Side-chain edits in a nanobody designed against head decoration protein

The target is head decoration protein, with the sequence: MIYNSNAVGMTKEILKRKLGAEYLVPMTIASTEFAYTDVIAAGTPIAADGTVAEDTVVDEYTSVSNAVGILLNDVYSDNPNGSLIKAFAVVNTANCPKNDSVSVITDAVKAALPLVCFE

The starting nanobody, numbered sequentially along its chain like the target, is: QVQLVESGGGLVQAGGSLRLSCTASGRTFDIREMAWFRQAPGKERDRVSAIRIYYGRTWYHDSVKGRFTISRDNAKNTVYLQMNSLKPEDTAVYYCAALLREAETLDESSFYWGQGTQVTVSS

Structure prediction before any mutation:
């Protein structure tokens, strides 16, 4: 595991409530996701092929996400195996990543994961 | 098919600024990532900066971090590279490149390429 920063503050909890019945599945993160970073952060929406999910613009007012789950814990390039939250879970949206102060948990992502509650 | 058109290159004094633009057309909804590469004479083509078009994650080569900023205007299918505090070693042909969501590698053969725009920084 290669870190370019302090590990302090890397423990944000993605599950807002630990219900005990969360549907979690294993997922290997695609190698192309690590070309520019050594970590994919917990709370990142992930597509079925292990890539970071994309919101695809369908028309001026509509975007669709290919997300199939939310990454439970940070995943690193030297061990790219993680767990996705797929269902029956309460995700703390505030603790999920932001790009330029915009949450990665978009309306399109929420629509793609109807059995996940985003609070 | 993706077509990329760069603009904004030119001659500038060291310490100056330039803003490069790259407009995409064709299969633009399939674009996952757009990037800037540069190639100085006699050198290999280097990755400079990249942006995930919808996810928004950006990346910068260490040599340009803090001086260059990549951004996108999704409505115009255009990516920008704001280059500040330019140095003579930034002199190169700058290429815009696009990677589709179907790509399985980040090899140069997986990208669609623009024709390039010359940036020259005089000392």
């Amino acid at each position: 595991m290669i870190y370019n920063s302090n590990a302090v503050g890397m423990t944000k909890e993605i599950l807002k409530r630990k219900l005990g019945a969360e549907y979690l599945v294993p997922m290997t993160i695609a190698s192309t996701e690590f070309a520019y970073t050594d970590v994919i952060a917990a709370g990142t929406p992930i597509a079925a092929d292990g890539t970071v999910a994309e919101d695809t613009v369908v028309d001026e007012y509509t975007s669709v996400s290919n997300a199939v789950g939310i990454l439970l814990n940070d995943v690193y390039s030297d061990n790219p195996n993680g767990s996705l939250i797929k269902a029956f879970a309460v995700v703390n949206t505030a603790n999920c990543p932001k790009n330029d102060s915009v949450s990665v948990i978009t309306d399109a992502v929420k629509a793609a994961l109807p059995l996940v509650c985003f609070e | 098919q993706v077509q990329l058109v760069e603009s904004g290159g030119g001659l500038v004094q060291a310490g100056g600024s330039l803003r490069l633009s790259c407009t995409a057309s064709g299969r633009t909804f399939d674009i996952r990532e757009m990037a800037w590469f540069r190639q100085a004479p006699g050198k290999e083509r280097d990755r400079v900066s990249a942006i995930r078009i919808y996810y928004g994650r950006t990346w910068y080569h260490d040599s340009v971090k803090g001086r260059f900023t990549i951004s996108r205007d999704n409505a115009k299918n255009t990516v920008y590279l704001q280059m500040n505090s330019l140095k003579p070693e930034d002199t190169a042909v700058y290429y815009c490149a696009a990677l589709l969501r179907e790509a399985e590698t980040l090899d140069e053969s997986s990208f669609y390429w623009g024709q390039g725009t010359q940036v020259t920084v005089s000392s």

All structures here are computed models, and all binding outcomes are predictions drawn from them rather than measurements.

(1) Introducing Y54V in the binder's CDR2 brings a decline in predicted binding. The original tyrosine rests against target D55 and V57, whereas the valine mutant cannot be placed reliably on the target. A short, branched side chain probably lacks the reach and broad surface of the ring. The starting design remains the current lead.

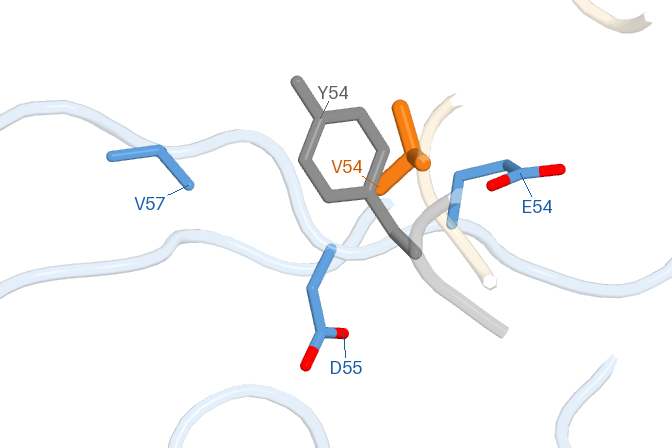
Binder edit Y54V beside target E54, D55 and V57, with the old side chain in gray, the new one in orange and target residues in blue. Only one of the repeated predictions is pictured each time, with dashes for its possible hydrogen bonds; the text follows the consensus of the predictions, so the two can differ.

(2) The calculations indicate that E33D, in CDR1, strongly favors complex formation. Both acids lie against target Y36 and hydrogen-bond to it, but aspartate is one methylene shorter, and the binder shifts. Binder A35 now meets target Y36, and binder R32 and R47 gain hydrogen bonds to the backbone of target T32 and F34, respectively. Contacts with target V57 and a bond to the target V52 backbone are lost. The shorter acid may seat the binder more closely around target Y36. This mutant becomes the current lead.

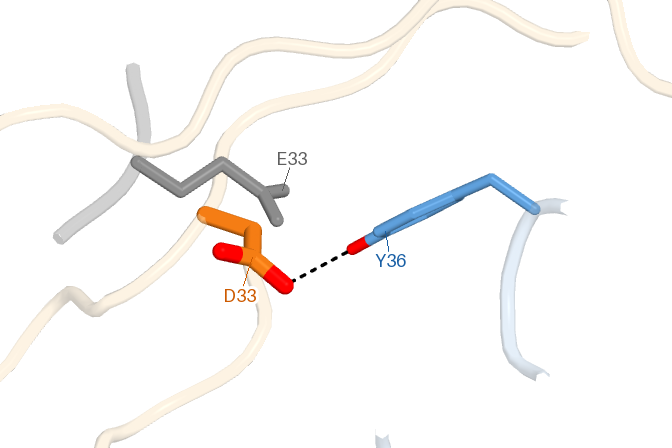
Binder edit E33D beside target Y36.

(3) After W59Y in CDR2 and F111Y in CDR3, the modeled interface is plausibly less stable. Both original rings lie against target Y36. Binder Y59 keeps that contact, but Y111 has no lasting partner, and in the shifted pose binder A35 leaves target Y36 while binder R47 loses its hold on target F34 and T37. New contacts around target V52, E54 and D55 apparently do not compensate. The blame cannot be divided between the edits, and neither is kept.

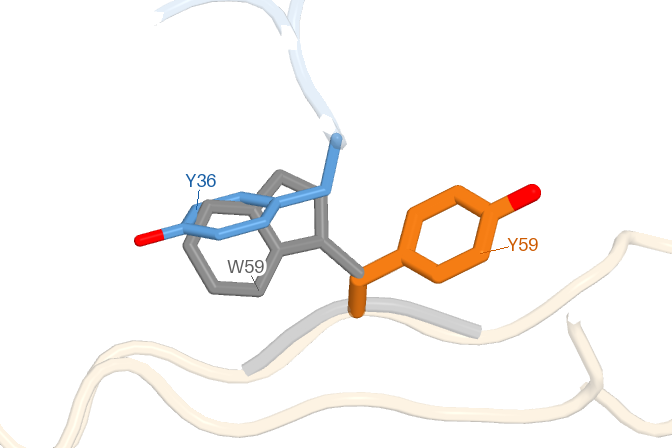
Binder edit W59Y beside target Y36, with the earlier binder superimposed on the new pose.

(4) Consider L99I, in CDR3, which is predicted to hurt binding severely. The leucine sits against target T32, but its isomer leaves the complex without a dependable pose. Isoleucine branches closer to the backbone, which may disturb the loop or its fit even though size and hydrophobicity hardly change. Leucine stays.

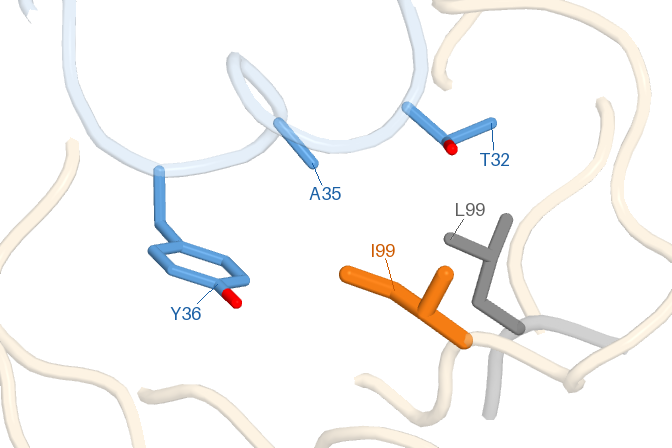
Binder edit L99I near target T32, A35 and Y36.

(5) With W59N in place in CDR2, the target is expected to be engaged worse than by the current lead. Asparagine only grazes target Y36, against which tryptophan lays a broad ring. Binder D33 also loses its hydrogen bond to that tyrosine, and binder R47 loses contacts with target F34 and T37. A large aromatic surface here seems to support the whole surrounding cluster, and the edit is dropped.

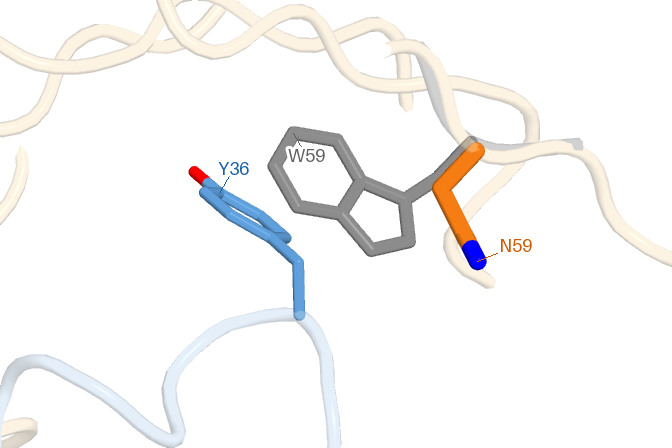
Binder edit W59N beside target Y36, with the earlier binder superimposed on the new pose.

(6) Introducing R57S in CDR2 gives an improvement in predicted binding. In the current lead, the arginine only brushes target V52 and N99, and serine likewise does little more than brush N99. The pose shifts, however, so that binder Y54 settles against target E54 and D55 and bonds to the D55 backbone, at the cost of some contacts with target F34, Y36 and T37. The benefit may be indirect, arising from the removal of a flexible, charged group that has no firm partner. The current lead now carries E33D and R57S.

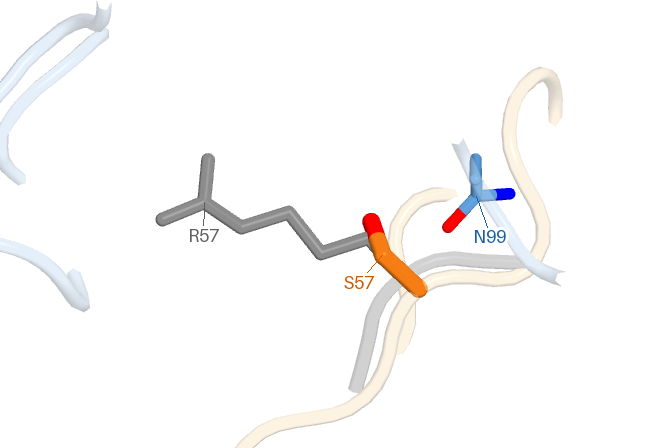
Binder edit R57S near target N99, with the earlier binder superimposed on the new pose.

(7) The calculations indicate that Y54L, in CDR2, disfavors complex formation. Tyrosine lies along target E54 and D55 and hydrogen-bonds to both the backbone and side chain of D55, whereas leucine makes no persistent contact. Binder Y55 and R101 lose contacts too, despite gains elsewhere around target Y36. As with valine, an aliphatic group appears to be a poor match for this acidic patch. The edit is not kept.

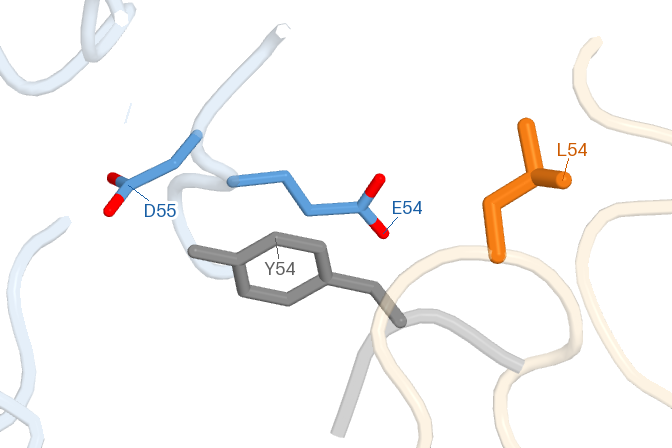
Binder edit Y54L beside target E54 and D55.

(8) The modeled interface after Y55F, also in CDR2, is plausibly less stable. Phenylalanine still touches target V52, and its backbone still bonds to target N99, but the hydrogen bond to the target A53 backbone disappears with the hydroxyl. The ring now leans on target E54 instead of N99, and binder R101 loses its packing against E54. The hydroxyl probably helps to position the ring, and tyrosine is retained.

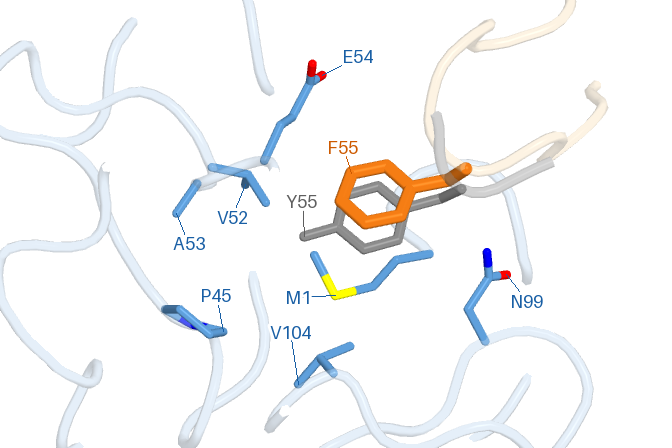
Binder edit Y55F among target residues including V52, A53, E54 and N99.

(9) With R32I in place in CDR1, predicted engagement of the target is far worse than for the current lead. Arginine lies against target T32, bonds to its backbone and forms a salt bridge with target E33. Isoleucine can supply neither polar interaction, which may explain why the mutant finds no convincing binding position. It is set aside.

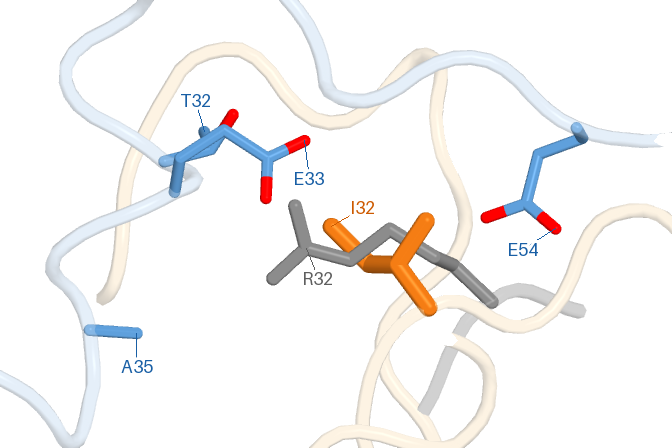
Binder edit R32I near target T32, E33, A35 and E54.

(10) Introducing R52Y in CDR2 produces a steep decline in predicted binding. Arginine forms salt bridges with target E33 and E54. Tyrosine hydrogen-bonds to E54 and touches target Y3, but a neutral ring cannot balance the charge of the glutamates. That loss is the likely cause, and arginine stays.

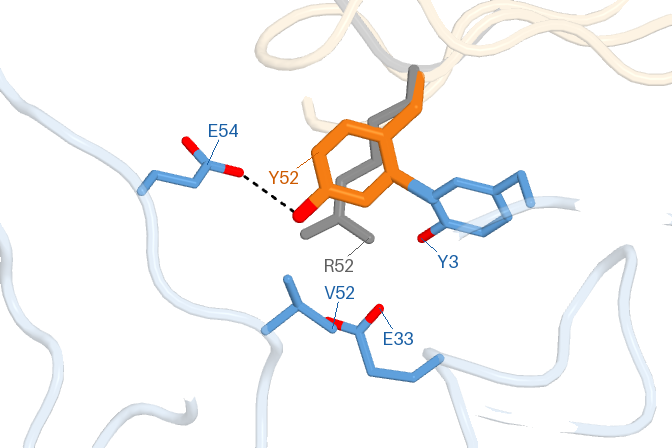
Binder edit R52Y among target Y3, E33, V52 and E54.

(11) The calculations indicate that T105N, in CDR3, is roughly neutral toward complex formation. Both small polar residues merely skim target T32, so there seems to be little to gain or lose in the exchange. The current lead keeps threonine.

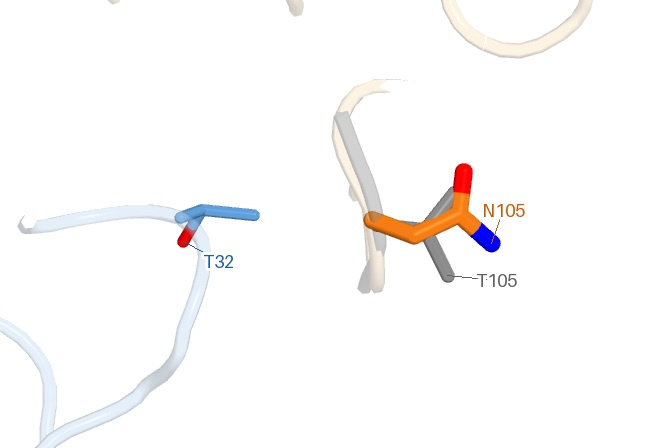
Binder edit T105N near target T32.

(12) After Y54K in CDR2, the computed interface is plausibly less stable. Lysine might seem suited to target E54 and D55, yet it scarcely reaches E54 and reproduces none of the tyrosine's hydrogen bonds to D55. Binder R47 gains a salt bridge with target D38, but binder Y55, R101 and L106 all lose packing. Taken with valine and leucine, this suggests that neither charge nor hydrophobicity alone replaces a hydrogen-bonding ring. The edit is discarded.

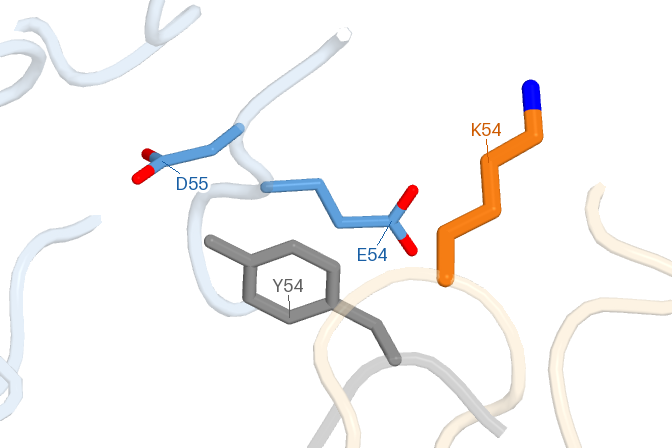
Binder edit Y54K beside target E54 and D55.

(13) Consider R101L, in CDR3, which is predicted to hurt binding greatly. Arginine rests against target E54 and pairs with its charge, while the leucine mutant has no well-defined placement. Removing a positive partner from this acidic surface probably accounts for the loss. The current lead is unchanged.

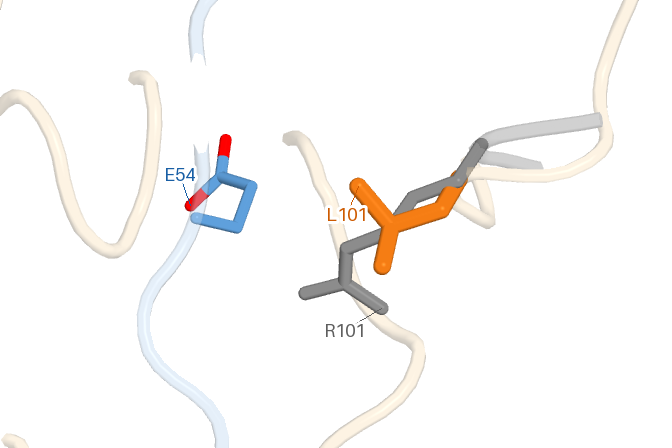
Binder edit R101L beside target E54.

(14) With S57Y in CDR2 and L99M in CDR3, the target is predicted to be engaged better than by the current lead. Binder Y57 lies against target N99, which serine only brushes, and binder M99 reaches target T32, where leucine by this stage has no consistent contact. Unbranched methionine may adapt to a space that isoleucine cannot. Binder A35 and F37 also close on target Y36, although binder R32 and Y54 give up some contacts. Neither edit is tested alone, so the credit belongs to the pair, and both are carried forward.

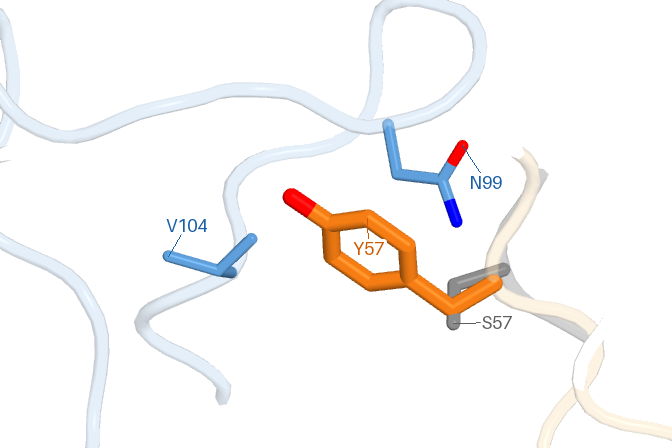
Binder edit S57Y near target N99 and V104, with the earlier binder superimposed on the new pose.

(15) Introducing D30S in CDR1 brings a large decline in predicted binding. The aspartate has no stable contact with the target, yet the serine mutant cannot be positioned with confidence. The contacts do not explain this result, although a role in shaping the loop is possible. Aspartate is retained.

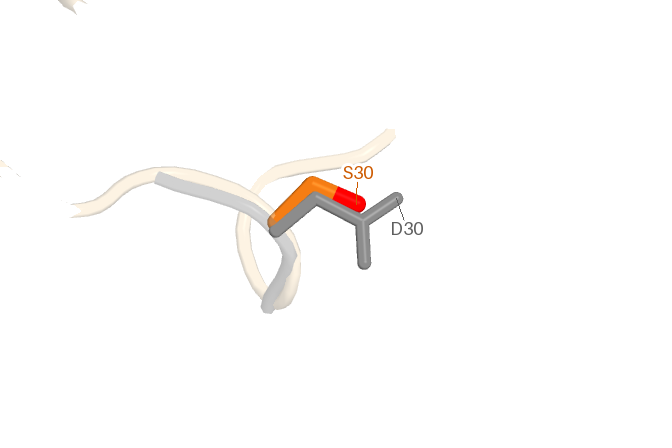
Binder edit D30S, with the mutant superimposed on the earlier design's pose and no target residue near enough to draw.

The best design overall is the mutant from (14), which differs from the start by E33D, R57Y and L99M. It is predicted to bind far better than the starting nanobody, and its interface is modeled with confidence.

Its sequence is: QVQLVESGGGLVQAGGSLRLSCTASGRTFDIRDMAWFRQAPGKERDRVSAIRIYYGYTWYHDSVKGRFTISRDNAKNTVYLQMNSLKPEDTAVYYCAAMLREAETLDESSFYWGQGTQVTVSS

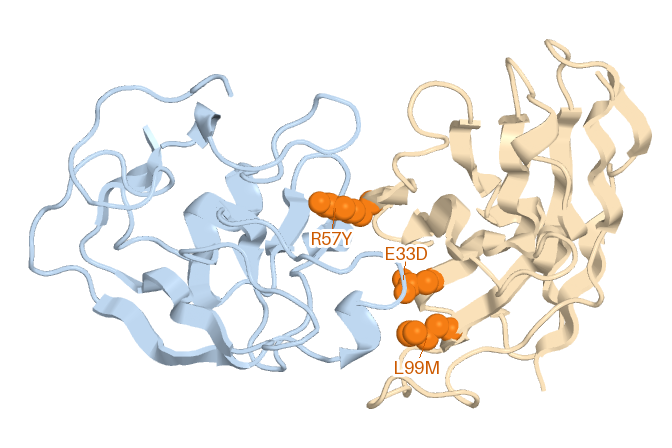
The final complex, with the target in pale blue, the binder in pale orange and side chains that differ from the start as orange spheres.

The predictions favor a binder that closely surrounds target Y36. A short acid at binder position 33 supplies the hydrogen bond, while binder A35, F37, A50, W59 and F111 provide small and aromatic surfaces around the ring. Binder R47 adds packing, bonds to the target backbone and a salt bridge with target D38. Target E33 and E54 call for positive charge, supplied by binder R32 and R52. Tyrosine at binder position 57 and methionine at 99 are favored together, meeting target N99 and T32, respectively.

The predictions also favor keeping binder Y54, Y55 and R101, although these are tested only in earlier leads, and Y54 and R101 are not among the final contacts. The changes to avoid in the binder are uncharged replacements for the salt-bridging arginines, aliphatic residues or lysine at 54, loss of the hydroxyl at 55, a small polar residue at 59 and isoleucine at 99. Binder D30 is best kept as well, since a residue with no steady contact can still matter greatly to predicted binding.